Residue replacements in a minibinder against a DUF6265 domain-containing protein

The binder covered a surface of β-strands and adjoining loops on the target, a DUF6265 domain-containing protein from Gammaproteobacteria. This surface mixed aliphatic and aromatic side chains with charged ones. All structures described here were computed, and every gain, loss or neutral effect was a computational estimate rather than a measurement.

Target sequence: MIRKLAGLFLLTPFLSARADIADLRWMAGCWSQDGRESGSVEQWTAPAGGTILGMSRIVSGGKTVAFEFLRIVEEEDGWIRLVASPSGQETARFKLVSMSTNEVIFENPDHDFPQRIIYRLDSDSNLVGRIEREVNGTERTADFPMTRTKCGSEDESE

Starting binder sequence (65 residues): MKKLDAAEKASQKQSIKRAELYLKGMTTEEINKKVPFNMLVPSTKTVKRLNPELYEKFMKKYKKQ

Predicted complex (target, then binder):
């Protein structure tokens, strides 16, 4: 007699409407961008008031060459969104579509690039931002690894 | 019309430069070594606004891969 695992994993829907931005507290802190010039950083506040605020900066050749103002917000329609205002560009919005203990995924399928933004905490001191787009069945990705630092201390890792 | 600071102007130039280099046949890896980039910079929306002809050429090549 053969027991078949009729091997259907039941659909386990990830419903972002059940997510709570308080569960993203692991993103909070100050982060140095690995492999980039000193002063290239990302910072996130702890959750409060239905929001998380963030910012990033890239320094190259001794000058700021890009920055972003960021927020993660619980909105009235029941969605959580990442709202990004990059330097010299229009604001873009991405819906939270997946969240786990140490990873969050935001999507905007109508955006040209990226369509997906991922943050993953690999250890207490290592955060990875990742951007993705699928074109003709091919994933295009870039990773932004970061190391936790003491806030207000750009040249020190903790 | 909002005036842009130097960092904002640099970000817009990065978006244009990346599209130009891509059309000349450089790989994304080569471009990333020459042009600083952030999570949302470069931006195809910036290219579309500032140079629509370049945008159309870039998008045709980019989508075909």
């Amino acid at each position: 007699m053969i027991r078949k695992l009729a091997g259907l994993f039941l659909l386990t829907p990830f419903l972002s409407a059940r997510a709570d931005i308080a569960d993203l507290r692991w993103m909070a802190g100050c982060w140095s961008q690995d492999g980039r010039e000193s002063g290239s950083v990302e910072q996130w506040t702890a959750p409060a008031g239905g929001t998380i605020l963030g910012m990033s900066r890239i320094v190259s050749g001794g000058k700021t060459v890009a920055f972003e103002f960021l927020r993660i917000v619980e909105e009235e329609d029941g969605w959580i969104r990442l709202v990004a205002s990059p330097s010299g560009q229009e604001t873009a919005r991405f819906k939270l579509v997946s969240m786990s203990t140490n990873e969050v995924i935001f999507e905007n399928p109508d955006h040209d690039f990226p369509q997906r933004i991922i943050y993953r905490l690999d250890s207490d001191s290592n955060l990875v931002g990742r951007i993705e787009r699928e074109v003709n069945g091919t994933e295009r990705t870039a990773d932004f690894p970061m190391t936790r630092t003491k806030c207000g201390s750009e040249d020190e890792s903790e | 019309m909002k005036k842009l600071d130097a960092a904002e102007k640099a970000s817009q130039k990065q978006s244009i430069k990346r599209a130009e280099l891509y059309l000349k046949g450089m790989t994304t890896e080569e471009i990333n070594k020459k042009v600083p980039f952030n999570m949302l910079v470069p931006s195809t929306k910036t290219v579309k606004r500032l140079n629509p002809e370049l945008y159309e050429k870039f998008m045709k090549k980019y989508k075909k891969q």

In the starting model, the binder's first helix lay against target Thr64, Val65, Phe67, Ser87 and Gly88. A long binder loop, including Phe37, Asn38 and Leu40, crossed the strands. Binder Thr44 met target Asp112, and the fourth helix reached target Arg133 and Arg140. All replacements were in the binder. Each mutant was made from, and compared with, the best design so far, called the template.

Mutant 1. N38G+Y62L changed loop residue Asn38, which rested on target Ile58 and Ala66, and Tyr62 in the fourth helix, which lay against target Arg133 and Arg140. The pair was predicted to be a roughly neutral change and was not kept. Gly38 only grazed target Glu68 and Phe144, while Leu62 packed against target Val135. The new hydrophobic contact may have offset the lost packing, but the two effects could not be separated.

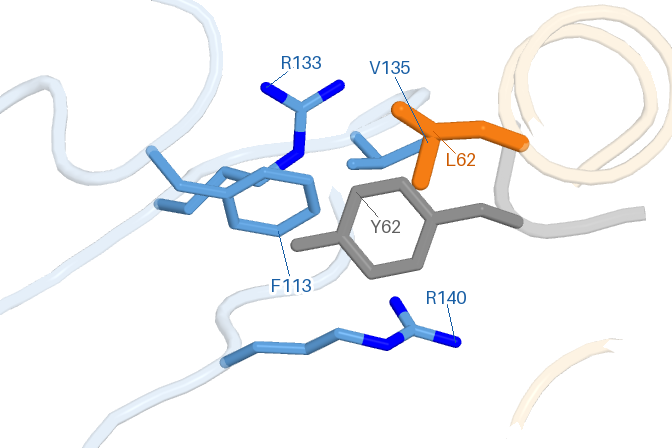
Y62L near target Phe113, Arg133, Val135 and Arg140, with the old side chain in gray, the new one in orange and target residues in blue. The close-ups each come from a single predicted structure, whose polar contacts are dashed; a bond that most other predictions lack is treated as absent in the text.

Mutant 2. R18I+L40A+Q65E altered Arg18 in the first helix, which had no stable target contact, and the terminal Gln65, which brushed target Arg140. It also shortened Leu40, which packed against target Glu68 and Ile117 and hydrogen-bonded to Glu68 through its backbone. According to the prediction, the combination made the binder worse at holding the target, and it was discarded. No reliable pose emerged, and the loss could not be assigned to any one replacement.

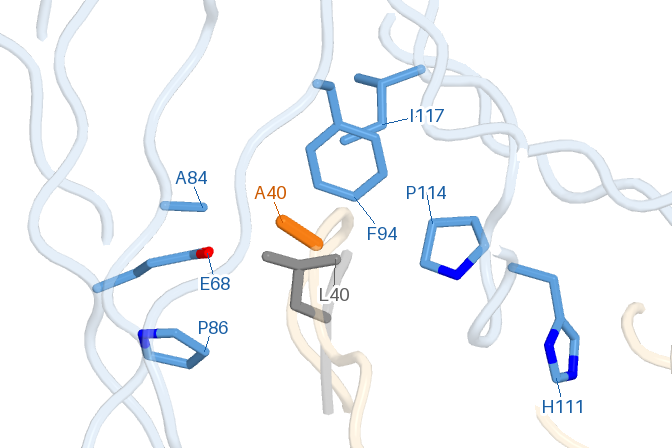
L40A amid target Glu68, Ala84, Pro86, Phe94 and Ile117.

Mutant 3. P36D replaced a proline in the long loop that made no lasting contact with the target. Its predicted affinity came out behind that of the template, which was retained. The complex could not be modelled with confidence. Proline restricts the backbone, so its removal may have loosened the loop just ahead of the contacting residues.

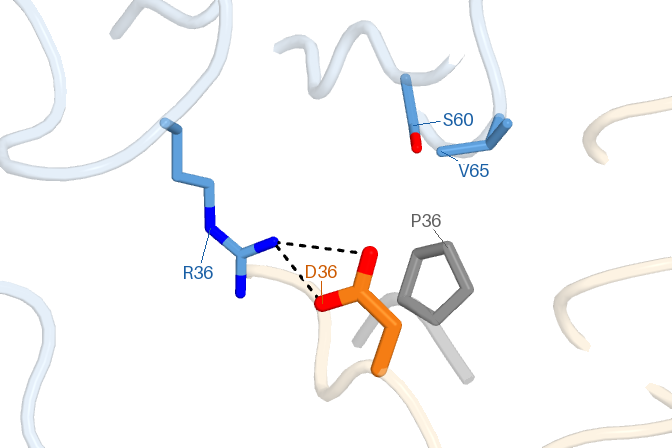
P36D beside target Arg36, Ser60 and Val65.

Mutant 4. N38K put a long, positively charged side chain in place of the asparagine lying on target Ile58 and Ala66. This amounted to a downgrade in predicted binding and was dropped. The placement of the binder became uncertain. Since glycine had been tolerated here alongside Y62L, the length or charge of lysine was a likelier problem than the loss of asparagine.

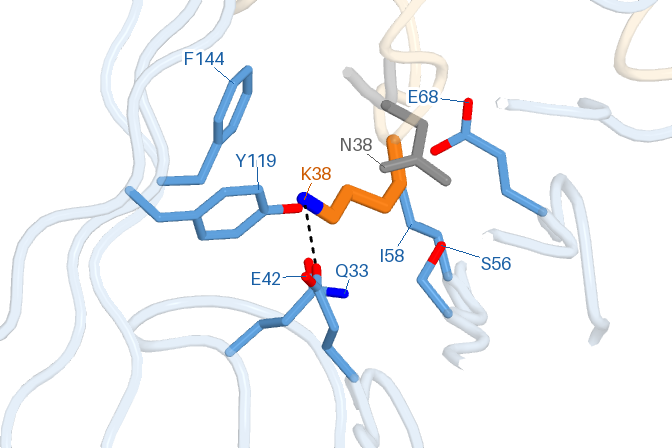
N38K with target Glu42, Ile58, Glu68, Tyr119 and Phe144.

Mutant 5. K63N changed a residue in the fourth helix whose backbone hydrogen-bonded to target Asn136. Our calculations indicated that it was about neutral toward complex formation, so the template stood. Asn63 kept the backbone bond and added a hydrogen bond to target Arg133, but binder Asn38 and Leu40 lost packing against target Ile58 and Glu68, respectively. These changes may have cancelled out.

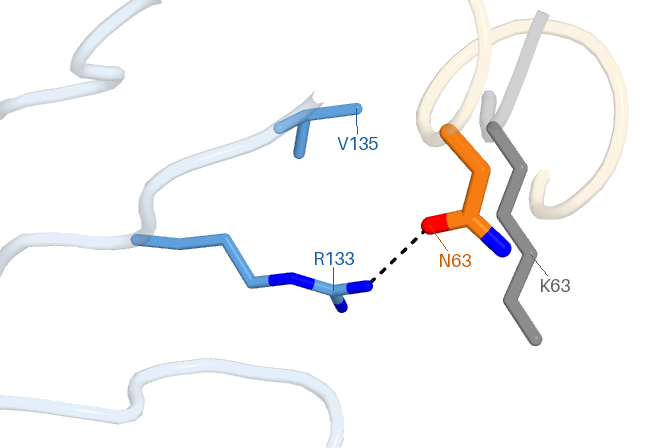
K63N next to target Arg133 and Val135.

Mutant 6. Y62R exchanged the aromatic ring lying against target Arg133 and Arg140 for another arginine. In predicted binding, the variant was essentially unchanged, and it was not adopted. Arg62 sat close to the like charge of target Arg133. Binder Thr44 gained a backbone hydrogen bond to target Asp112, while binder Ser43 lost its hold on target Gln89. The contacts did not show clearly why the expected repulsion cost so little.

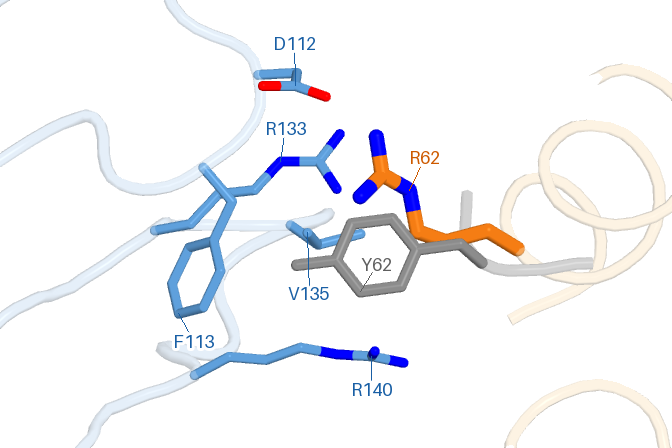
Y62R near target Asp112, Phe113, Arg133 and Arg140.

Mutant 7. L40E introduced a carboxylate where the loop leucine had packed against target Glu68 and Ile117. The model marked it as probably a worse binder, and it was set aside. No dependable pose was obtained. A negative charge was plausibly a poor match for a partly hydrophobic site that already held the acidic target Glu68.

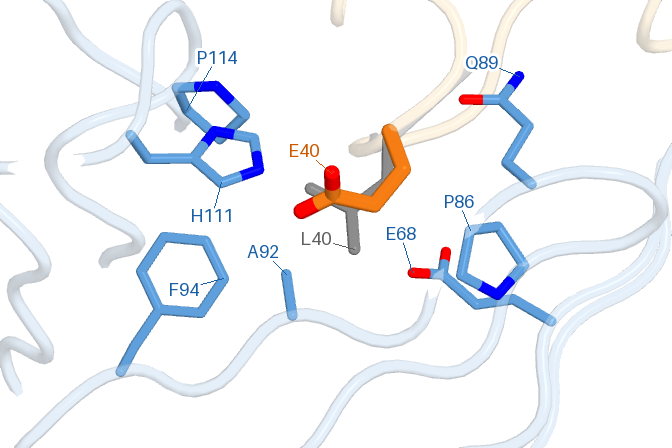
L40E among target Glu68, Pro86, Phe94 and His111.

Mutant 8. Q14P replaced a glutamine in the first helix that had no steady contact with the target. According to the prediction, it made the binder far worse at holding the target, and it was rejected. The binder had no well-defined position in the complex. Proline lacks the amide hydrogen needed within a helix, so it probably distorted the segment that presented binder Ala7, Glu8, Ser11 and Gln12 to the target.

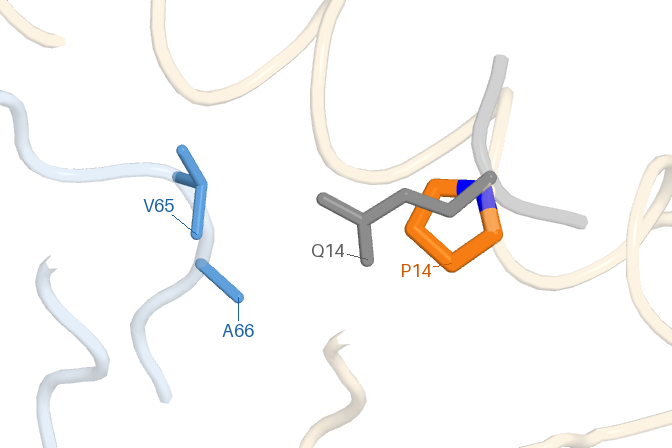
Q14P near target Val65 and Ala66.

Mutant 9. S15A+R18I+Y62L combined replacements of Ser15, which grazed target Gln89, Arg18, which had no stable target contact, and Tyr62, which rested on target Arg133 and Arg140. The computed affinity came out ahead, and this mutant became the template. Ala15 still only grazed Gln89, Ile18 stayed clear of the target, and Leu62 packed against Arg133. Binder Ser11 gained hydrogen bonds to the backbone of target Val65 and Ser87, and binder Thr28 reached target Thr141, although binder Leu40 lost its backbone bond to target Glu68. Alanine favors helices and may have steadied the first one, but no replacement could be credited individually.

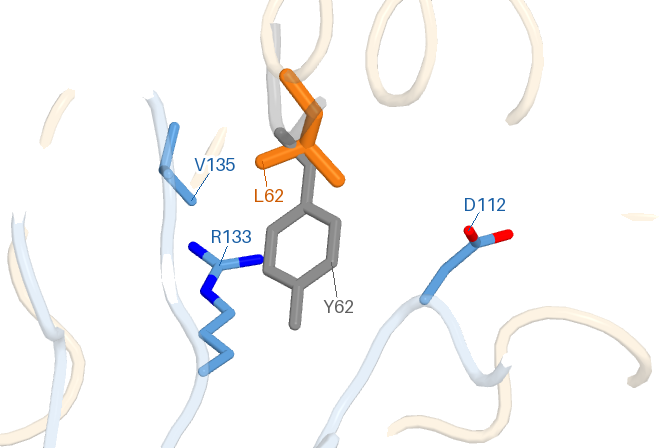
Y62L with target Asp112, Arg133 and Val135, the old binder being laid onto the new pose.

Mutant 10. T28M lengthened a side chain in the second helix that touched target Phe113, Thr141 and Ala142. The result was a predicted upgrade to binding and was carried forward. Met28 packed against Phe113 alone. Binder Glu29 now hydrogen-bonded to the backbone of target Thr141 and Asp143, and binder Tyr22 to target Arg140, while binder Thr46 lost its bonds to target Glu90. Flexible, nonpolar methionine suits an aromatic partner and may have let the helix settle along the target strand.

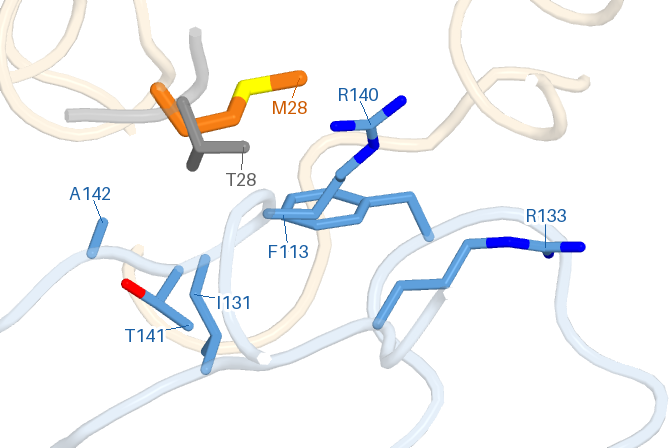
T28M with target Phe113, Arg140, Thr141 and Ala142.

Mutant 11. F37Y added a hydroxyl to the loop phenylalanine, which packed against target Ile131 and Phe144 and formed a backbone hydrogen bond to target Arg36. Our calculations indicated that it favored complex formation, and it entered the template. Tyr37 kept the Arg36 bond and the Phe144 contact but left Ile131. Binder Leu40 shifted from target Ile117 toward Pro86, and binder Val41 and Thr44 gained backbone bonds to target Gln89 and Asp112, respectively. No bond from the hydroxyl was evident, so the benefit may have come from reseating the loop.

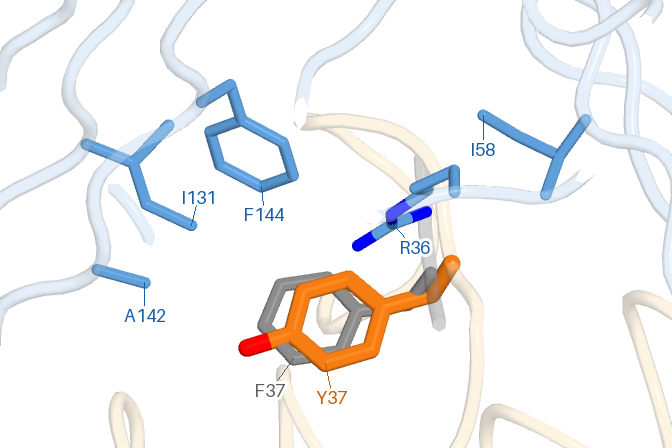
F37Y beside target Arg36, Ile131 and Phe144.

Mutant 12. L62H placed a polar ring where leucine had nestled against target Phe113, Arg133 and Arg140. Predicted binding was severely impaired, and leucine was retained. His62 made only glancing contact with Arg133, and binder Glu29 lost its hydrogen bonds to target Thr141 and Asp143. Histidine apparently could not reproduce the packing against the phenylalanine ring and the arginine stems, which may also have supported the second helix.

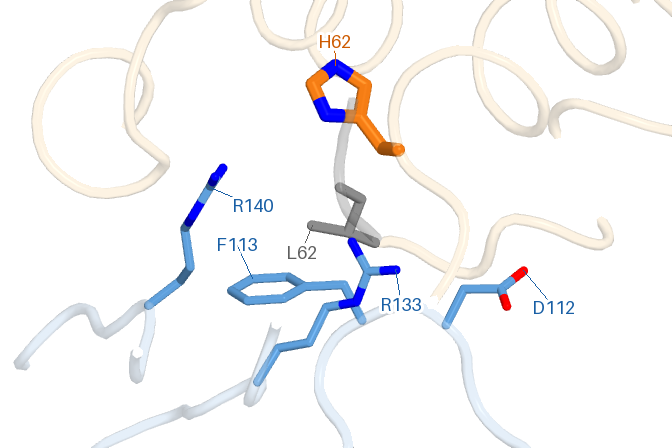
L62H near target Phe113, Arg133 and Arg140.

Mutant 13. L40V shortened the loop leucine, which by now contacted target Glu68, Ala84, Pro86 and Phe94. The model rated it as probably a worse binder, and it was not kept. Val40 still touched Glu68 and Ala84 but no longer reached Pro86 or Phe94. Binder Val41 and Thr44 also lost their backbone bonds to target Gln89 and Asp112. Branching next to the backbone may have pushed the loop into a less suitable shape.

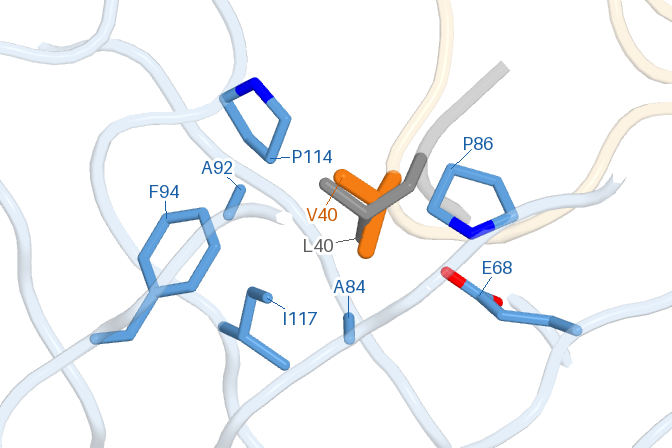
L40V amid target Glu68, Ala84, Pro86 and Phe94.

Mutant 14. L62E substituted an acid for the leucine lying on target Phe113, Arg133 and Arg140. According to the prediction, the binder became much worse at holding the target, so the template was unchanged. Glu62 formed a salt bridge with Arg133, but the packing disappeared, as did the backbone bond between binder Glu29 and target Thr141. In this template, charge pairing apparently could not make up for nonpolar contact.

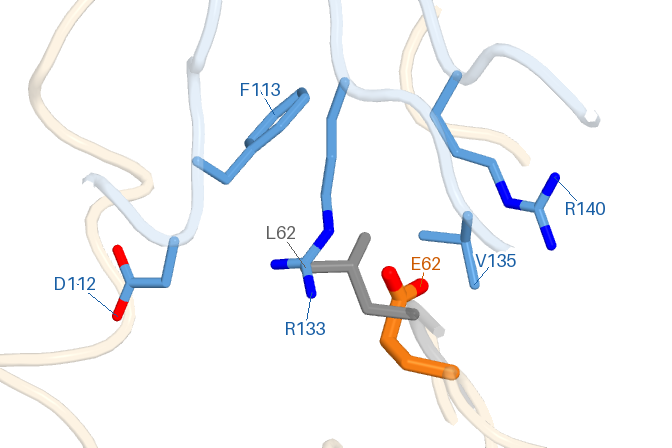
L62E with target Asp112, Phe113, Arg133 and Arg140.

Mutant 15. Q12N removed one methylene group from a glutamine in the first helix that lay on target Gly88 and hydrogen-bonded to its backbone. Its predicted affinity fell behind the template's, and it was discarded. Asn12 scarcely reached Gly88, and binder Glu8 lost its packing against target Ser87 and Gly88. The shorter amide was probably unable to span the gap.

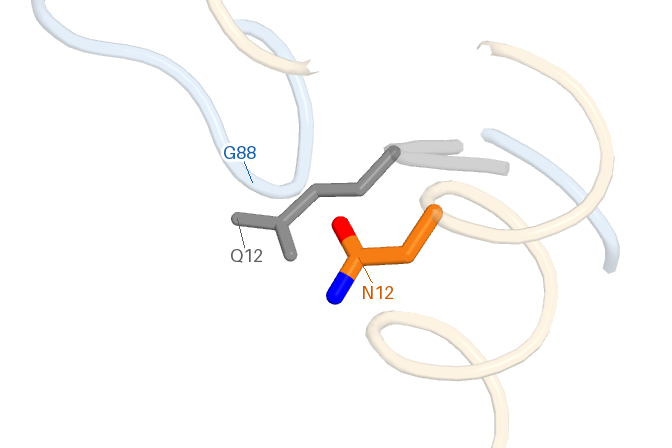
Q12N opposite target Gly88.

Mutant 16. E29Q+V41G neutralized Glu29, which hydrogen-bonded to the backbone of target Thr141 and Asp143, and removed the side chain of Val41, whose backbone bonded to target Gln89. The pair was an upgrade in predicted binding, and both replacements were carried forward. Those bonds persisted, Gln29 added packing against target Ala142, and binder Thr27 and Met28 engaged target Glu139. Removing a negative charge near target Asp143 and Glu139 may have helped, as may the backbone freedom of glycine, but neither was tested alone.

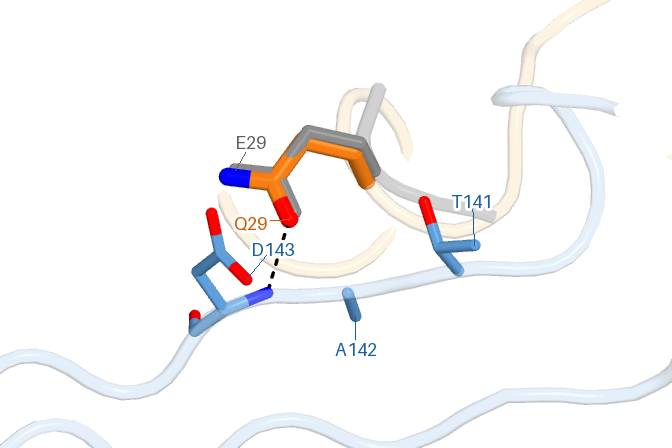
E29Q alongside target Thr141, Ala142 and Asp143.

Mutant 17. Q29E+L40H restored the acid in place of Gln29, which lay along target Thr141, Ala142 and Asp143, and replaced Leu40, which packed against target Ala84, Pro86, Phe94 and His111. Our calculations indicated that the pair disfavored complex formation, and it was dropped. Glu29 kept its hydrogen bonds but lost the Ala142 contact. His40 bonded to target Glu68 and Tyr119 and packed against target Leu70, Leu82, Ala84 and Ile117, giving up Pro86. The cost of burying a polar ring, the restored charge, or both may have outweighed these new contacts.

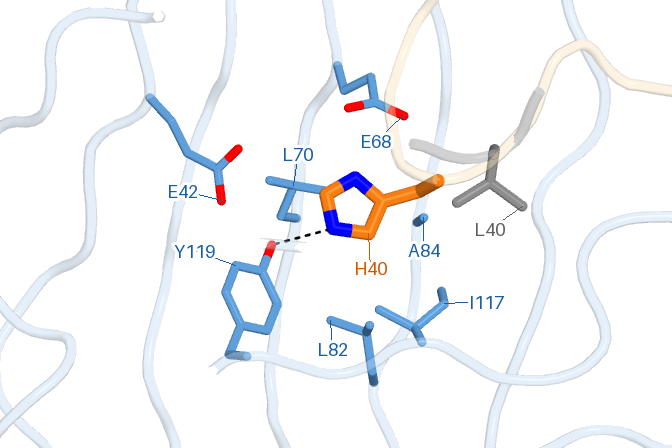
L40H among target Glu68, Leu70, Leu82, Ile117 and Tyr119.

Mutant 18. L40A cut the leucine touching target Ala84, Pro86, Phe94 and His111 back to a methyl group. Predicted binding was improved, and the replacement was kept. Ala40 retained the Pro86 contact and formed backbone hydrogen bonds to target Glu68 and His111. Binder Tyr37 gained packing against target Phe113, although it lost its bond to target Arg36, and binder Asn38 reached target Pro86. The small side chain probably let the loop backbone approach the target more closely. L40A had fared differently in mutant 2, but there it came with other replacements and in a loop that still held Phe37 and Val41.

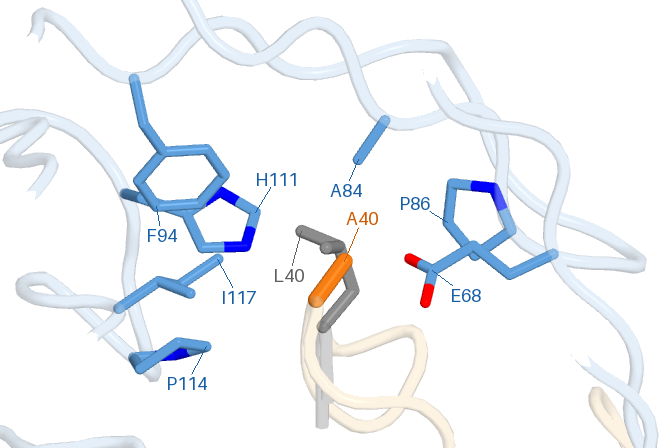
L40A with target Glu68, Ala84, Pro86, Phe94 and His111.

Mutant 18 was the best design overall and carried S15A+R18I+T28M+E29Q+F37Y+L40A+V41G+Y62L. It was predicted to bind far better than the starting design, and its interface was modelled with confidence.

Final binder sequence: MKKLDAAEKASQKQAIKIAELYLKGMTMQEINKKVPYNMAGPSTKTVKRLNPELYEKFMKKLKKQ

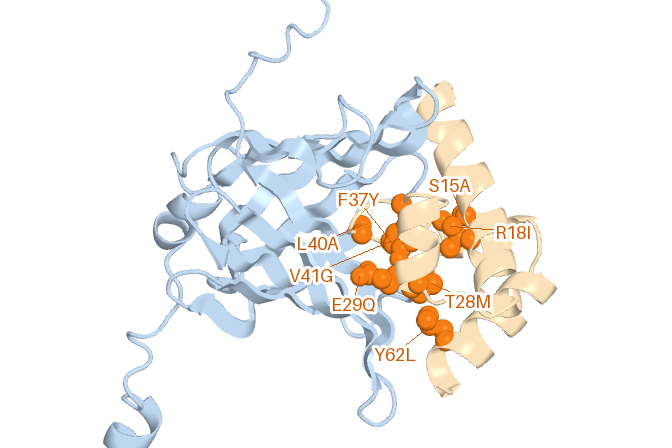
The final complex, with the target in pale blue, the binder in pale orange and the side chains that differ from the start as orange spheres.

Taken together, the predictions favored an unbroken first helix, with binder Ala7 and Glu8 against target Phe67, Ser11 bonded to target Val65 and Ser87, and a glutamine at position 12 long enough to reach target Gly88. Around target Phe113, they favored nonpolar side chains: methionine at binder position 28 and leucine at position 62, the latter also lying on target Arg133 and Arg140. Glutamine at position 29, adopted together with Gly41, bonded to the backbone of target Thr141 and Asp143. Binder Thr44 and Tyr55 offered hydroxyl groups near target Asp112, though neither was varied.

In the long loop, the predictions favored keeping Pro36 and Asn38 and placing tyrosine at position 37 against target Phe113 and Phe144. Binder Met39, also never varied, packed against target Tyr119, Ile131 and Phe144. In the final loop, small residues were preferred at positions 40 and 41, where the backbone bonded to target Glu68, His111 and Gln89. The predictions argued against proline within the first helix, asparagine at position 12, aspartate at 36, lysine at 38, glutamate or valine at 40, and histidine or glutamate at 62, even where a salt bridge could form.